Antibody Fv variants against a TusA-related sulfurtransferase

The target is a TusA-related sulfurtransferase from Proteinivoraceae.

Target sequence: MRKLDARGLACPEPLLMFKRELDLGGSFQLTVDSNVAKENISRFCNSKGVKYQLEEEGAEYTFKVGS

Starting Fv, numbered sequentially along each chain: VH: QVQLVQSGAEVKKPGSSVKVSCKASGGFDIWYSIGWVRQAPGQGLEWVGSVHPLFNVKNYARKFQGRVTITADKSSNIAYMELTSLRFEDTAVYYCARIGLKVGTVDPRTFLYVMDVWGQGTTVTVSS VL: QSALTQPPSASGSPGQSVTISCTGTYNDIRYYNAVSWYQQHAGKVPKLMIFEVSKRPSGVPDRFSGSKSGNTASLTVSGLQAEDEADYYCSSNPKRRRNIVFGGGTKLTVL

Here is the predicted structure of the unmutated complex.
Amino acid sequence: MRKLDARGLACPEPLLMFKRELDLGGSFQLTVDSNVAKENISRFCNSKGVKYQLEEEGAEYTFKVGS
Amino acid sequence: QVQLVQSGAEVKKPGSSVKVSCKASGGFDIWYSIGWVRQAPGQGLEWVGSVHPLFNVKNYARKFQGRVTITADKSSNIAYMELTSLRFEDTAVYYCARIGLKVGTVDPRTFLYVMDVWGQGTTVTVSS
Amino acid sequence: QSALTQPPSASGSPGQSVTISCTGTYNDIRYYNAVSWYQQHAGKVPKLMIFEVSKRPSGVPDRFSGSKSGNTASLTVSGLQAEDEADYYCSSNPKRRRNIVFGGGTKLTVL
């Protein structure tokens, strides 16, 4: 499983990184450290029917796709 | 096909303001920003700034801070660039361009800002 | 002044190759692969020719190629044709600023 770190990135860069990994296919996870990034990725996934698991640890959010 | 159509030529006096429009025929998209680049007569390309229309993220070149405002109206699919306190050296062709937002293929923390579609340009002449 | 340095002019004969350089005033070219090249014919709008150092958009002939070494990016135009006569601008986007920086431009003349 590919593991991507999108912490410290500004809008819309975490979403861009997520989209790139999604387009590659297979399974991956991506970690963000802001509510804005989390909401943007969640909204994108919901609008496109992308299935994901979301784990929250402190101020960090990890999206898991394809696991 | 995406096209950017800009407003017509403007002749302005020093000290006044100009507002140039840029309509995106295909609408705005979360994967693209709208940028502004100017070119004075016989000179090179100069970055002015950009806006991401859907996230309202703006970036202005340091030279234009305090004189430029870049906006977008999502309902009309029009981006705007307003330049105030005009000077003779602001005489230029002002281009809008669609900026593709991409992740680099070698380093996934590298982000590319690539101007793949350009408007036709708007000539702004500052003359007394 | 531009933060990226290009020669003001370049020339070659039909069928030859010409290389146009683009040197950064700081480490953005060497550190990132965020260099693009734009072609502008006289009186026309700019056109994207190369992005991400060496990639060509659809419709750009493979005789246009890009590379970098150290702090210098290069555009090579092989098999020169008359229609290649134009101004060429390099650009980069510095880390985390989202501002685009242009070179001063190179006027390519086909002799």

All structures and binding outcomes here come from computational prediction, and none is an experimental measurement.

The first variant, heavy F55→Q in CDR-H2, is predicted to impair binding. The phenylalanine rests against target loop residues C11 and P12. Glutamine gives up that packing and hydrogen-bonds to target N40, while heavy H52 gains contact with P12. The polar bond appears to be a poor trade for a ring covering this largely nonpolar spot.

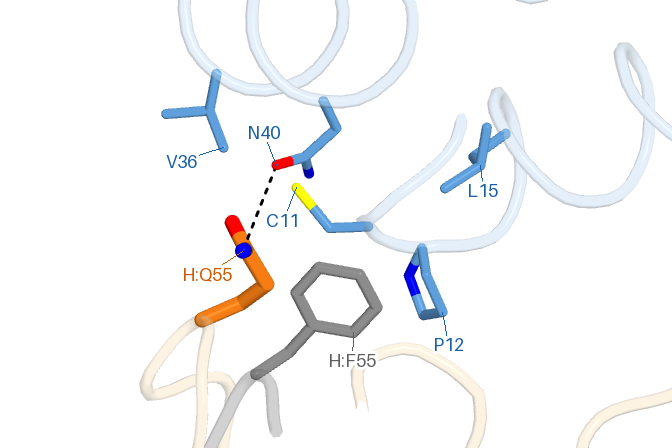
Heavy F55→Q near target C11, P12, L15, V36 and N40, with the old side chain gray, the new one orange and target residues blue. Here and below, any dashes link polar atoms that lie close in one sampled model; only those that persist from model to model count as bonds in the text.

Light R98→K, in CDR-L3, leaves predicted binding essentially unchanged. Arginine only grazes target A10 and E13, whereas lysine forms a salt bridge with E13, and heavy V57 gains packing on target C11. The new contacts bring no evident advantage, and the starting design remains the baseline.

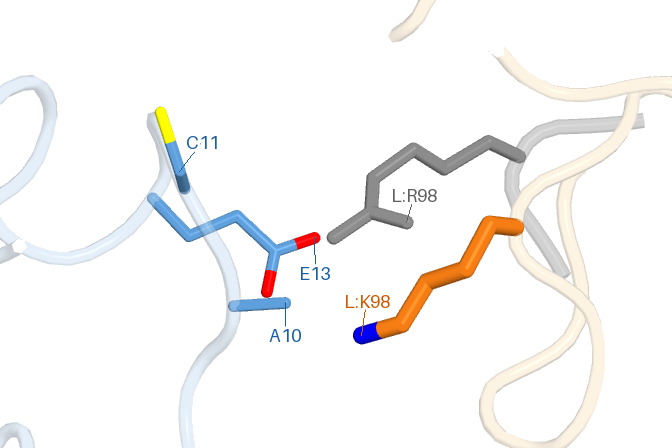
Light R98→K beside target A10, C11 and E13.

Heavy Y113→L, in CDR-H3, is predicted to impair binding. Tyrosine hydrogen-bonds to target E13, but leucine has no polar group and makes no lasting target contact. The backbone hydrogen bond from heavy T105 to target R20 also disappears, suggesting that the change disturbs other parts of the loop.

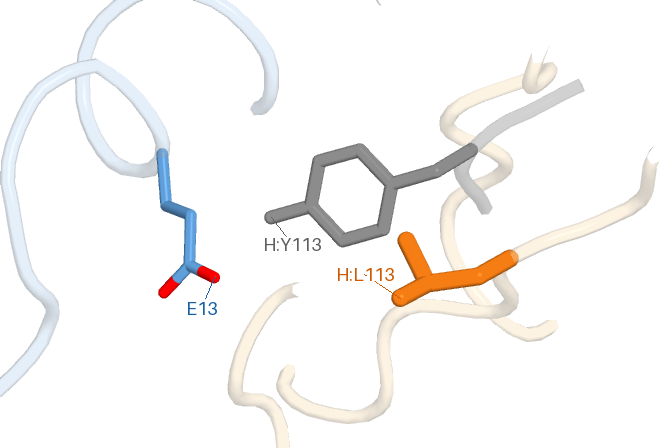
Heavy Y113→L with target E13.

Predicted binding is also impaired by heavy G104→K in CDR-H3. Glycine lies at the edge of contact with target R20, and lysine merely brushes target L24. Heavy H52 and V57 gain packing on target P12 and C11, and heavy P108 gains a backbone hydrogen bond to R20. However, heavy W31 loses target L15 and F44, and heavy V103 loses target L16. A side chain here may shift the loop at the expense of hydrophobic packing.

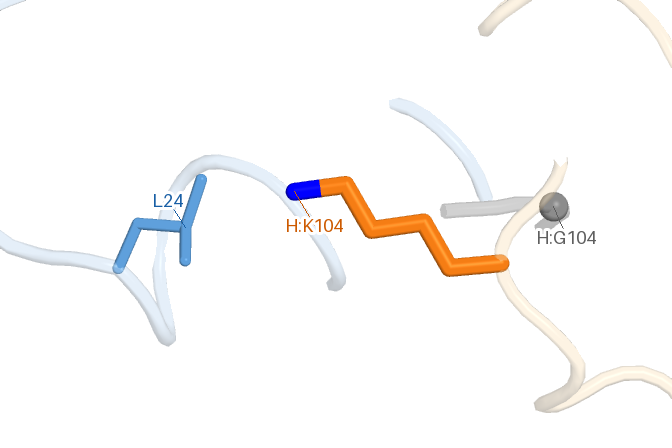
Heavy G104→K near target L24.

Heavy Y113→N is predicted to impair binding severely. The tyrosine's bond to target E13 gives way to a complex that cannot be modelled reliably, so no new contacts can be assigned. Asparagine is much smaller and more polar, and may lack the bulk that supports CDR-H3.

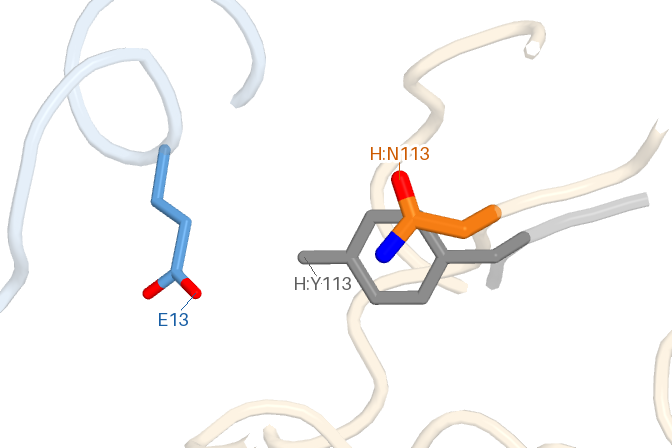
Heavy Y113→N with target E13.

Heavy G100→R, in CDR-H3, is predicted to improve binding. Neither residue holds a steady contact with the target. Elsewhere, heavy I30 gains packing on target L16 and heavy V57 on target C11, while heavy W31 loses target L15 and F44. The benefit is probably indirect, perhaps through the shape of the loop. This variant becomes the baseline.

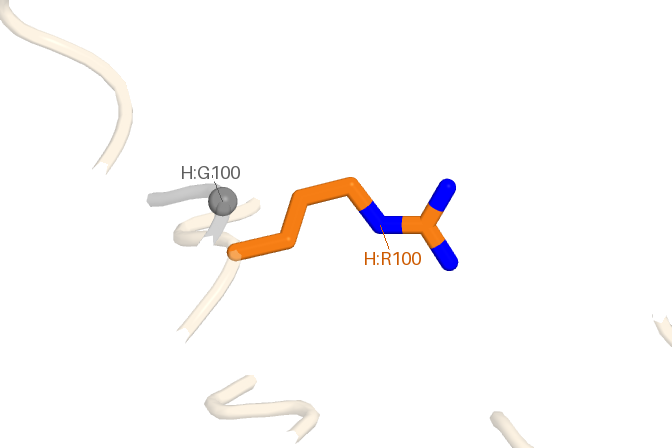
Heavy G100→R, with no target residue near enough to be drawn.

Together, heavy R109→K and F111→T in CDR-H3 are predicted to impair binding greatly. In the baseline, R109 hydrogen-bonds to the backbone of target D5 and R7 and lies against target L9 and M17, while F111 packs against target L9, E13 and L16. The variant has no dependable binding geometry. Lysine lacks arginine's branched hydrogen-bonding group and threonine lacks the ring, but the two effects cannot be separated.

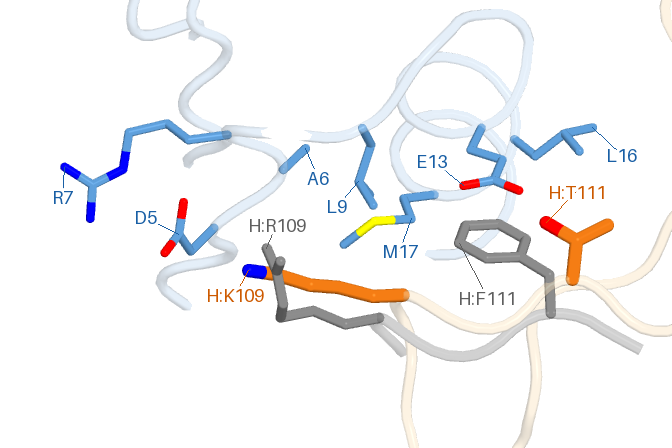
Heavy R109→K and F111→T among target D5, A6, R7, L9, E13, L16 and M17.

On the new baseline, light R98→K makes little difference to predicted binding. Here arginine already forms a salt bridge with target E13 and touches target A10. Lysine retains only the salt bridge, so either positive side chain seems adequate. The baseline keeps arginine.

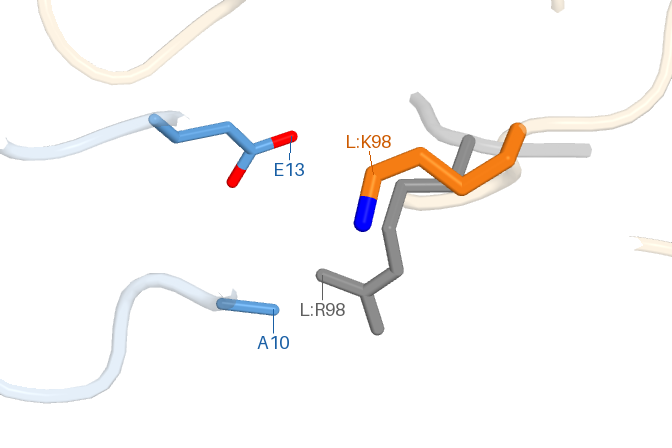
Light R98→K with target A10 and E13.

Heavy F111→Y is predicted to impair binding sharply. Phenylalanine sits against target L9, E13 and L16, whereas the tyrosine variant cannot be placed on the target with confidence. Only a hydroxyl is added, which suggests a snug, mostly hydrophobic site with no room or partner for it.

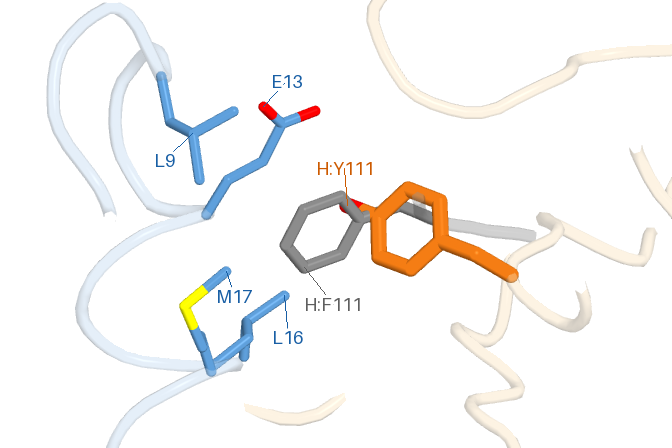
Heavy F111→Y, overlaid on the baseline's pose, with target L9, E13, L16 and M17.

Combining heavy V57→I in CDR-H2 with heavy G104→T is predicted to impair binding. Isoleucine keeps valine's contact with target C11. The baseline's glycine makes a backbone hydrogen bond to target R20, which threonine only skims. Heavy I30 also moves from target L16 to L15, and light R98 loses its salt bridge with target E13. A preference for glycine at 104 would fit both this and the lysine variant, although V57→I may contribute.

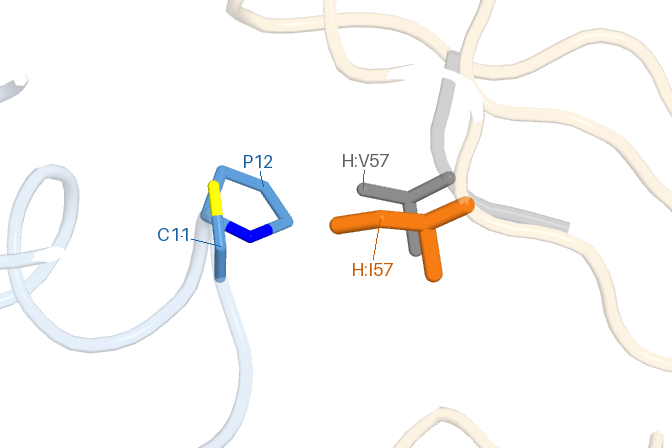
Heavy V57→I beside target C11 and P12.

Light R97→D with R98→K, both in CDR-L3, is predicted to impair binding. Position 97 has no stable target contact before or after, and K98 keeps the salt bridge with target E13 while losing target A10. Because R98→K alone is neutral on this baseline, the aspartate is the likely cause. Its negative charge may be unfavorable near E13.

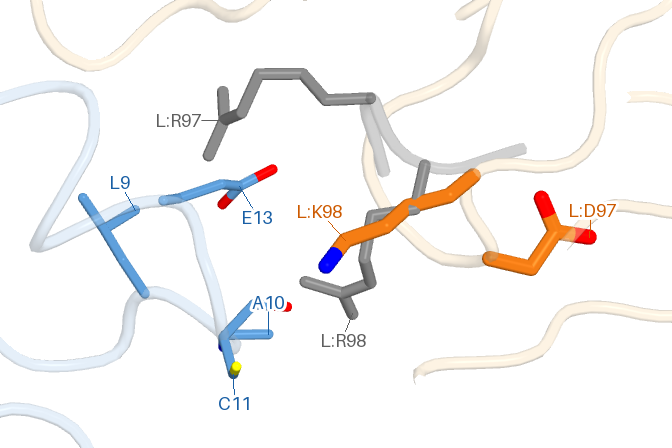
Light R97→D and R98→K near target L9, A10, C11 and E13.

The pair heavy V103→D and F111→K, in CDR-H3, is predicted to impair binding heavily. Valine packs against target L16 and R20, and phenylalanine against target L9, E13 and L16. No credible complex emerges for the variant. Although each new charge could in principle pair with R20 or E13, both replace hydrophobic cover over L16, which probably costs more. Their separate shares are unknown.

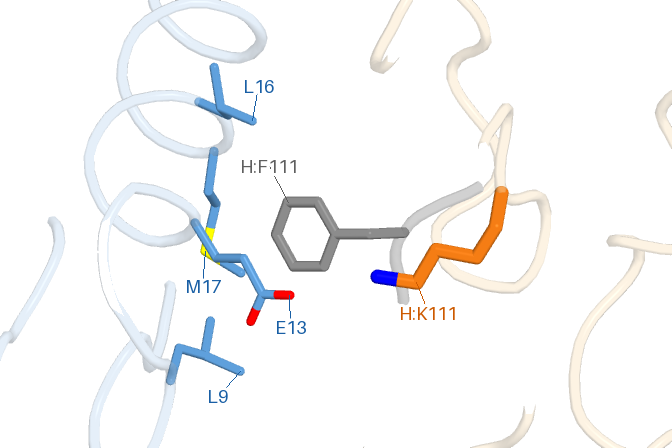
Heavy F111→K, overlaid on the baseline's pose, with target L9, E13, L16 and M17.

Heavy Y113→M, together with light I29→G in CDR-L1, is predicted to improve binding greatly. Methionine gives up the tyrosine's hydrogen bond to target E13 and makes no steady target contact, and light position 29 makes none in either form. The contacts do not explain the gain, and neither change can be credited alone. The bond to E13 is dispensable in this combination, so the leucine and asparagine outcomes may reflect fit within the antibody. Both changes enter the baseline.

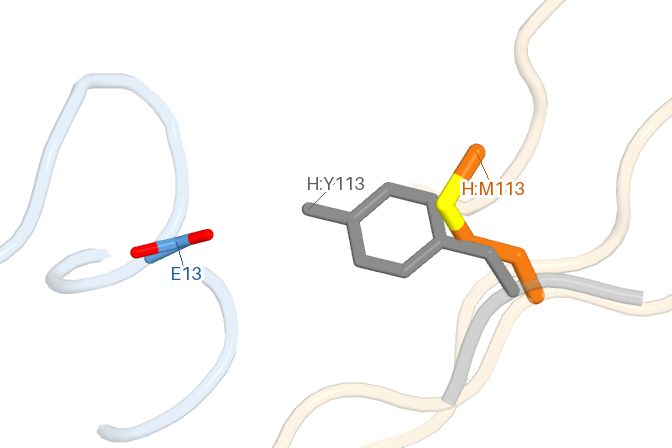
Heavy Y113→M with target E13.

Light N93→Q, in CDR-L3, is predicted to improve binding. Neither amide side chain has a persistent target contact, but heavy F111 now also packs against target M17. The longer glutamine may help seat the neighboring CDR-H3 loop. The change is carried forward.

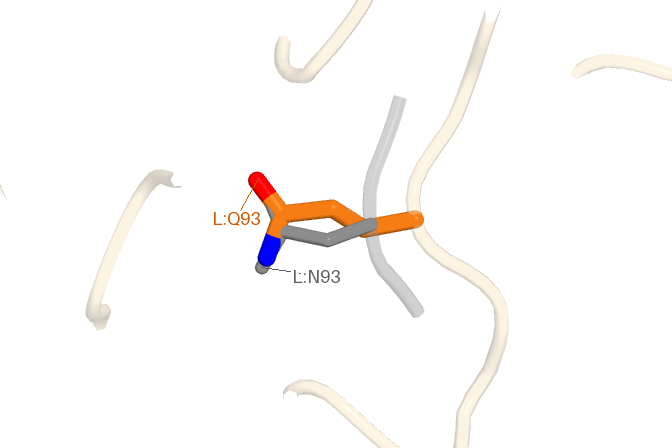
Light N93→Q, with no target residue close enough to be shown.

Repeated on this baseline, heavy F111→Y is again predicted to impair binding severely. Phenylalanine now contacts target L9, E13, L16 and M17, while tyrosine yields no trustworthy model of the complex. The apparent intolerance of the hydroxyl persists despite the changes elsewhere.

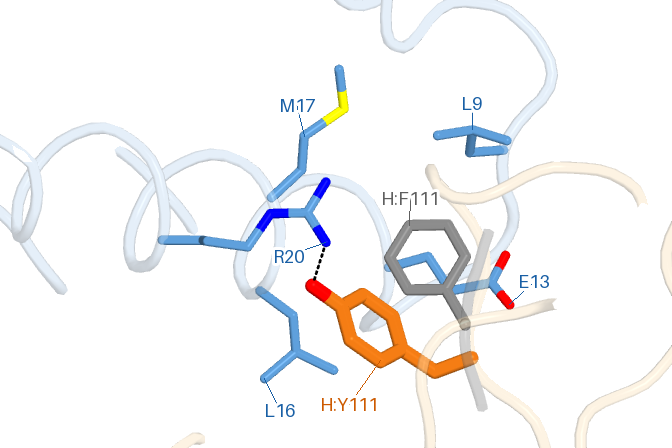
Heavy F111→Y among target L9, E13, L16, M17 and R20.

Heavy I30→Q in CDR-H1, paired with heavy F111→Y, is predicted to impair binding greatly. Isoleucine lies against target L16 and K19, beside the patch covered by F111, and the variant's placement is too uncertain to assign contacts. F111→Y alone already has this effect, so the result says little about glutamine at 30.

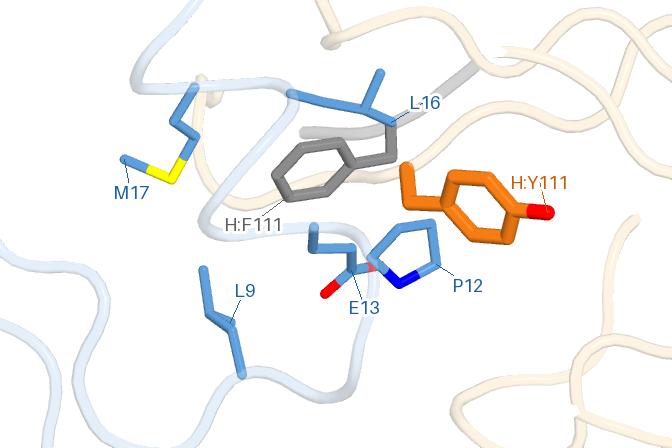
Heavy F111→Y with target L9, P12, E13, L16 and M17.

The best design carries heavy G100→R and Y113→M with light I29→G and N93→Q. It is predicted to bind far better than the starting Fv, and its interface is modelled with confidence.

Final sequence: VH: QVQLVQSGAEVKKPGSSVKVSCKASGGFDIWYSIGWVRQAPGQGLEWVGSVHPLFNVKNYARKFQGRVTITADKSSNIAYMELTSLRFEDTAVYYCARIRLKVGTVDPRTFLMVMDVWGQGTTVTVSS VL: QSALTQPPSASGSPGQSVTISCTGTYNDGRYYNAVSWYQQHAGKVPKLMIFEVSKRPSGVPDRFSGSKSGNTASLTVSGLQAEDEADYYCSSQPKRRRNIVFGGGTKLTVL

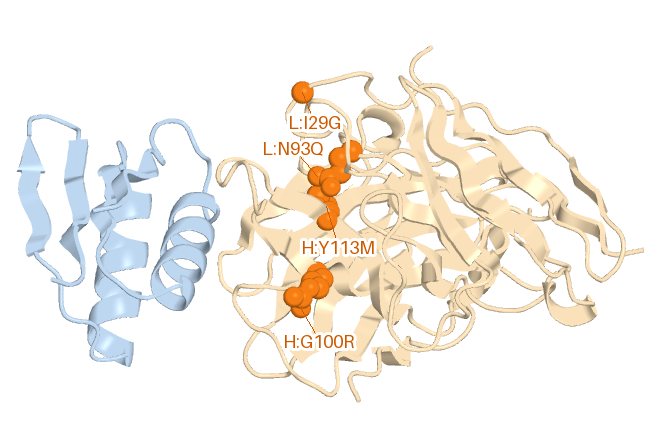
The final complex, with the target pale blue, the binder pale orange and side chains that differ from the start as orange spheres.

The predictions favor hydrophobic cover over target L9 and the helix face bearing L16 and M17. Heavy F111 is the clearest requirement, since every variant that replaces it fares far worse, even with tyrosine alone. Heavy I30, W31, L101 and V103 surround target L16, and heavy P108 meets target L4 and M17, although none is tested singly. At target C11 and P12, the predictions prefer an aromatic heavy F55 to glutamine, with heavy H52 and V57 alongside.

The favored polar contacts border this patch. Heavy R109 bonds to the backbone of target D5 and R7, and heavy G104 uses its own backbone to engage target R20. Light R97 and R98 both form salt bridges with target E13 in the best design, and R98 also bonds to the backbone of target C11, though lysine serves about as well at 98 on earlier baselines.

The predictions argue against polar or charged replacements on the hydrophobic patch, side chains at heavy 104, leucine or asparagine at heavy 113, and an acidic residue at light 97. They also favor attention to the residues behind the interface, since none of the retained side chains makes steady contact with the target.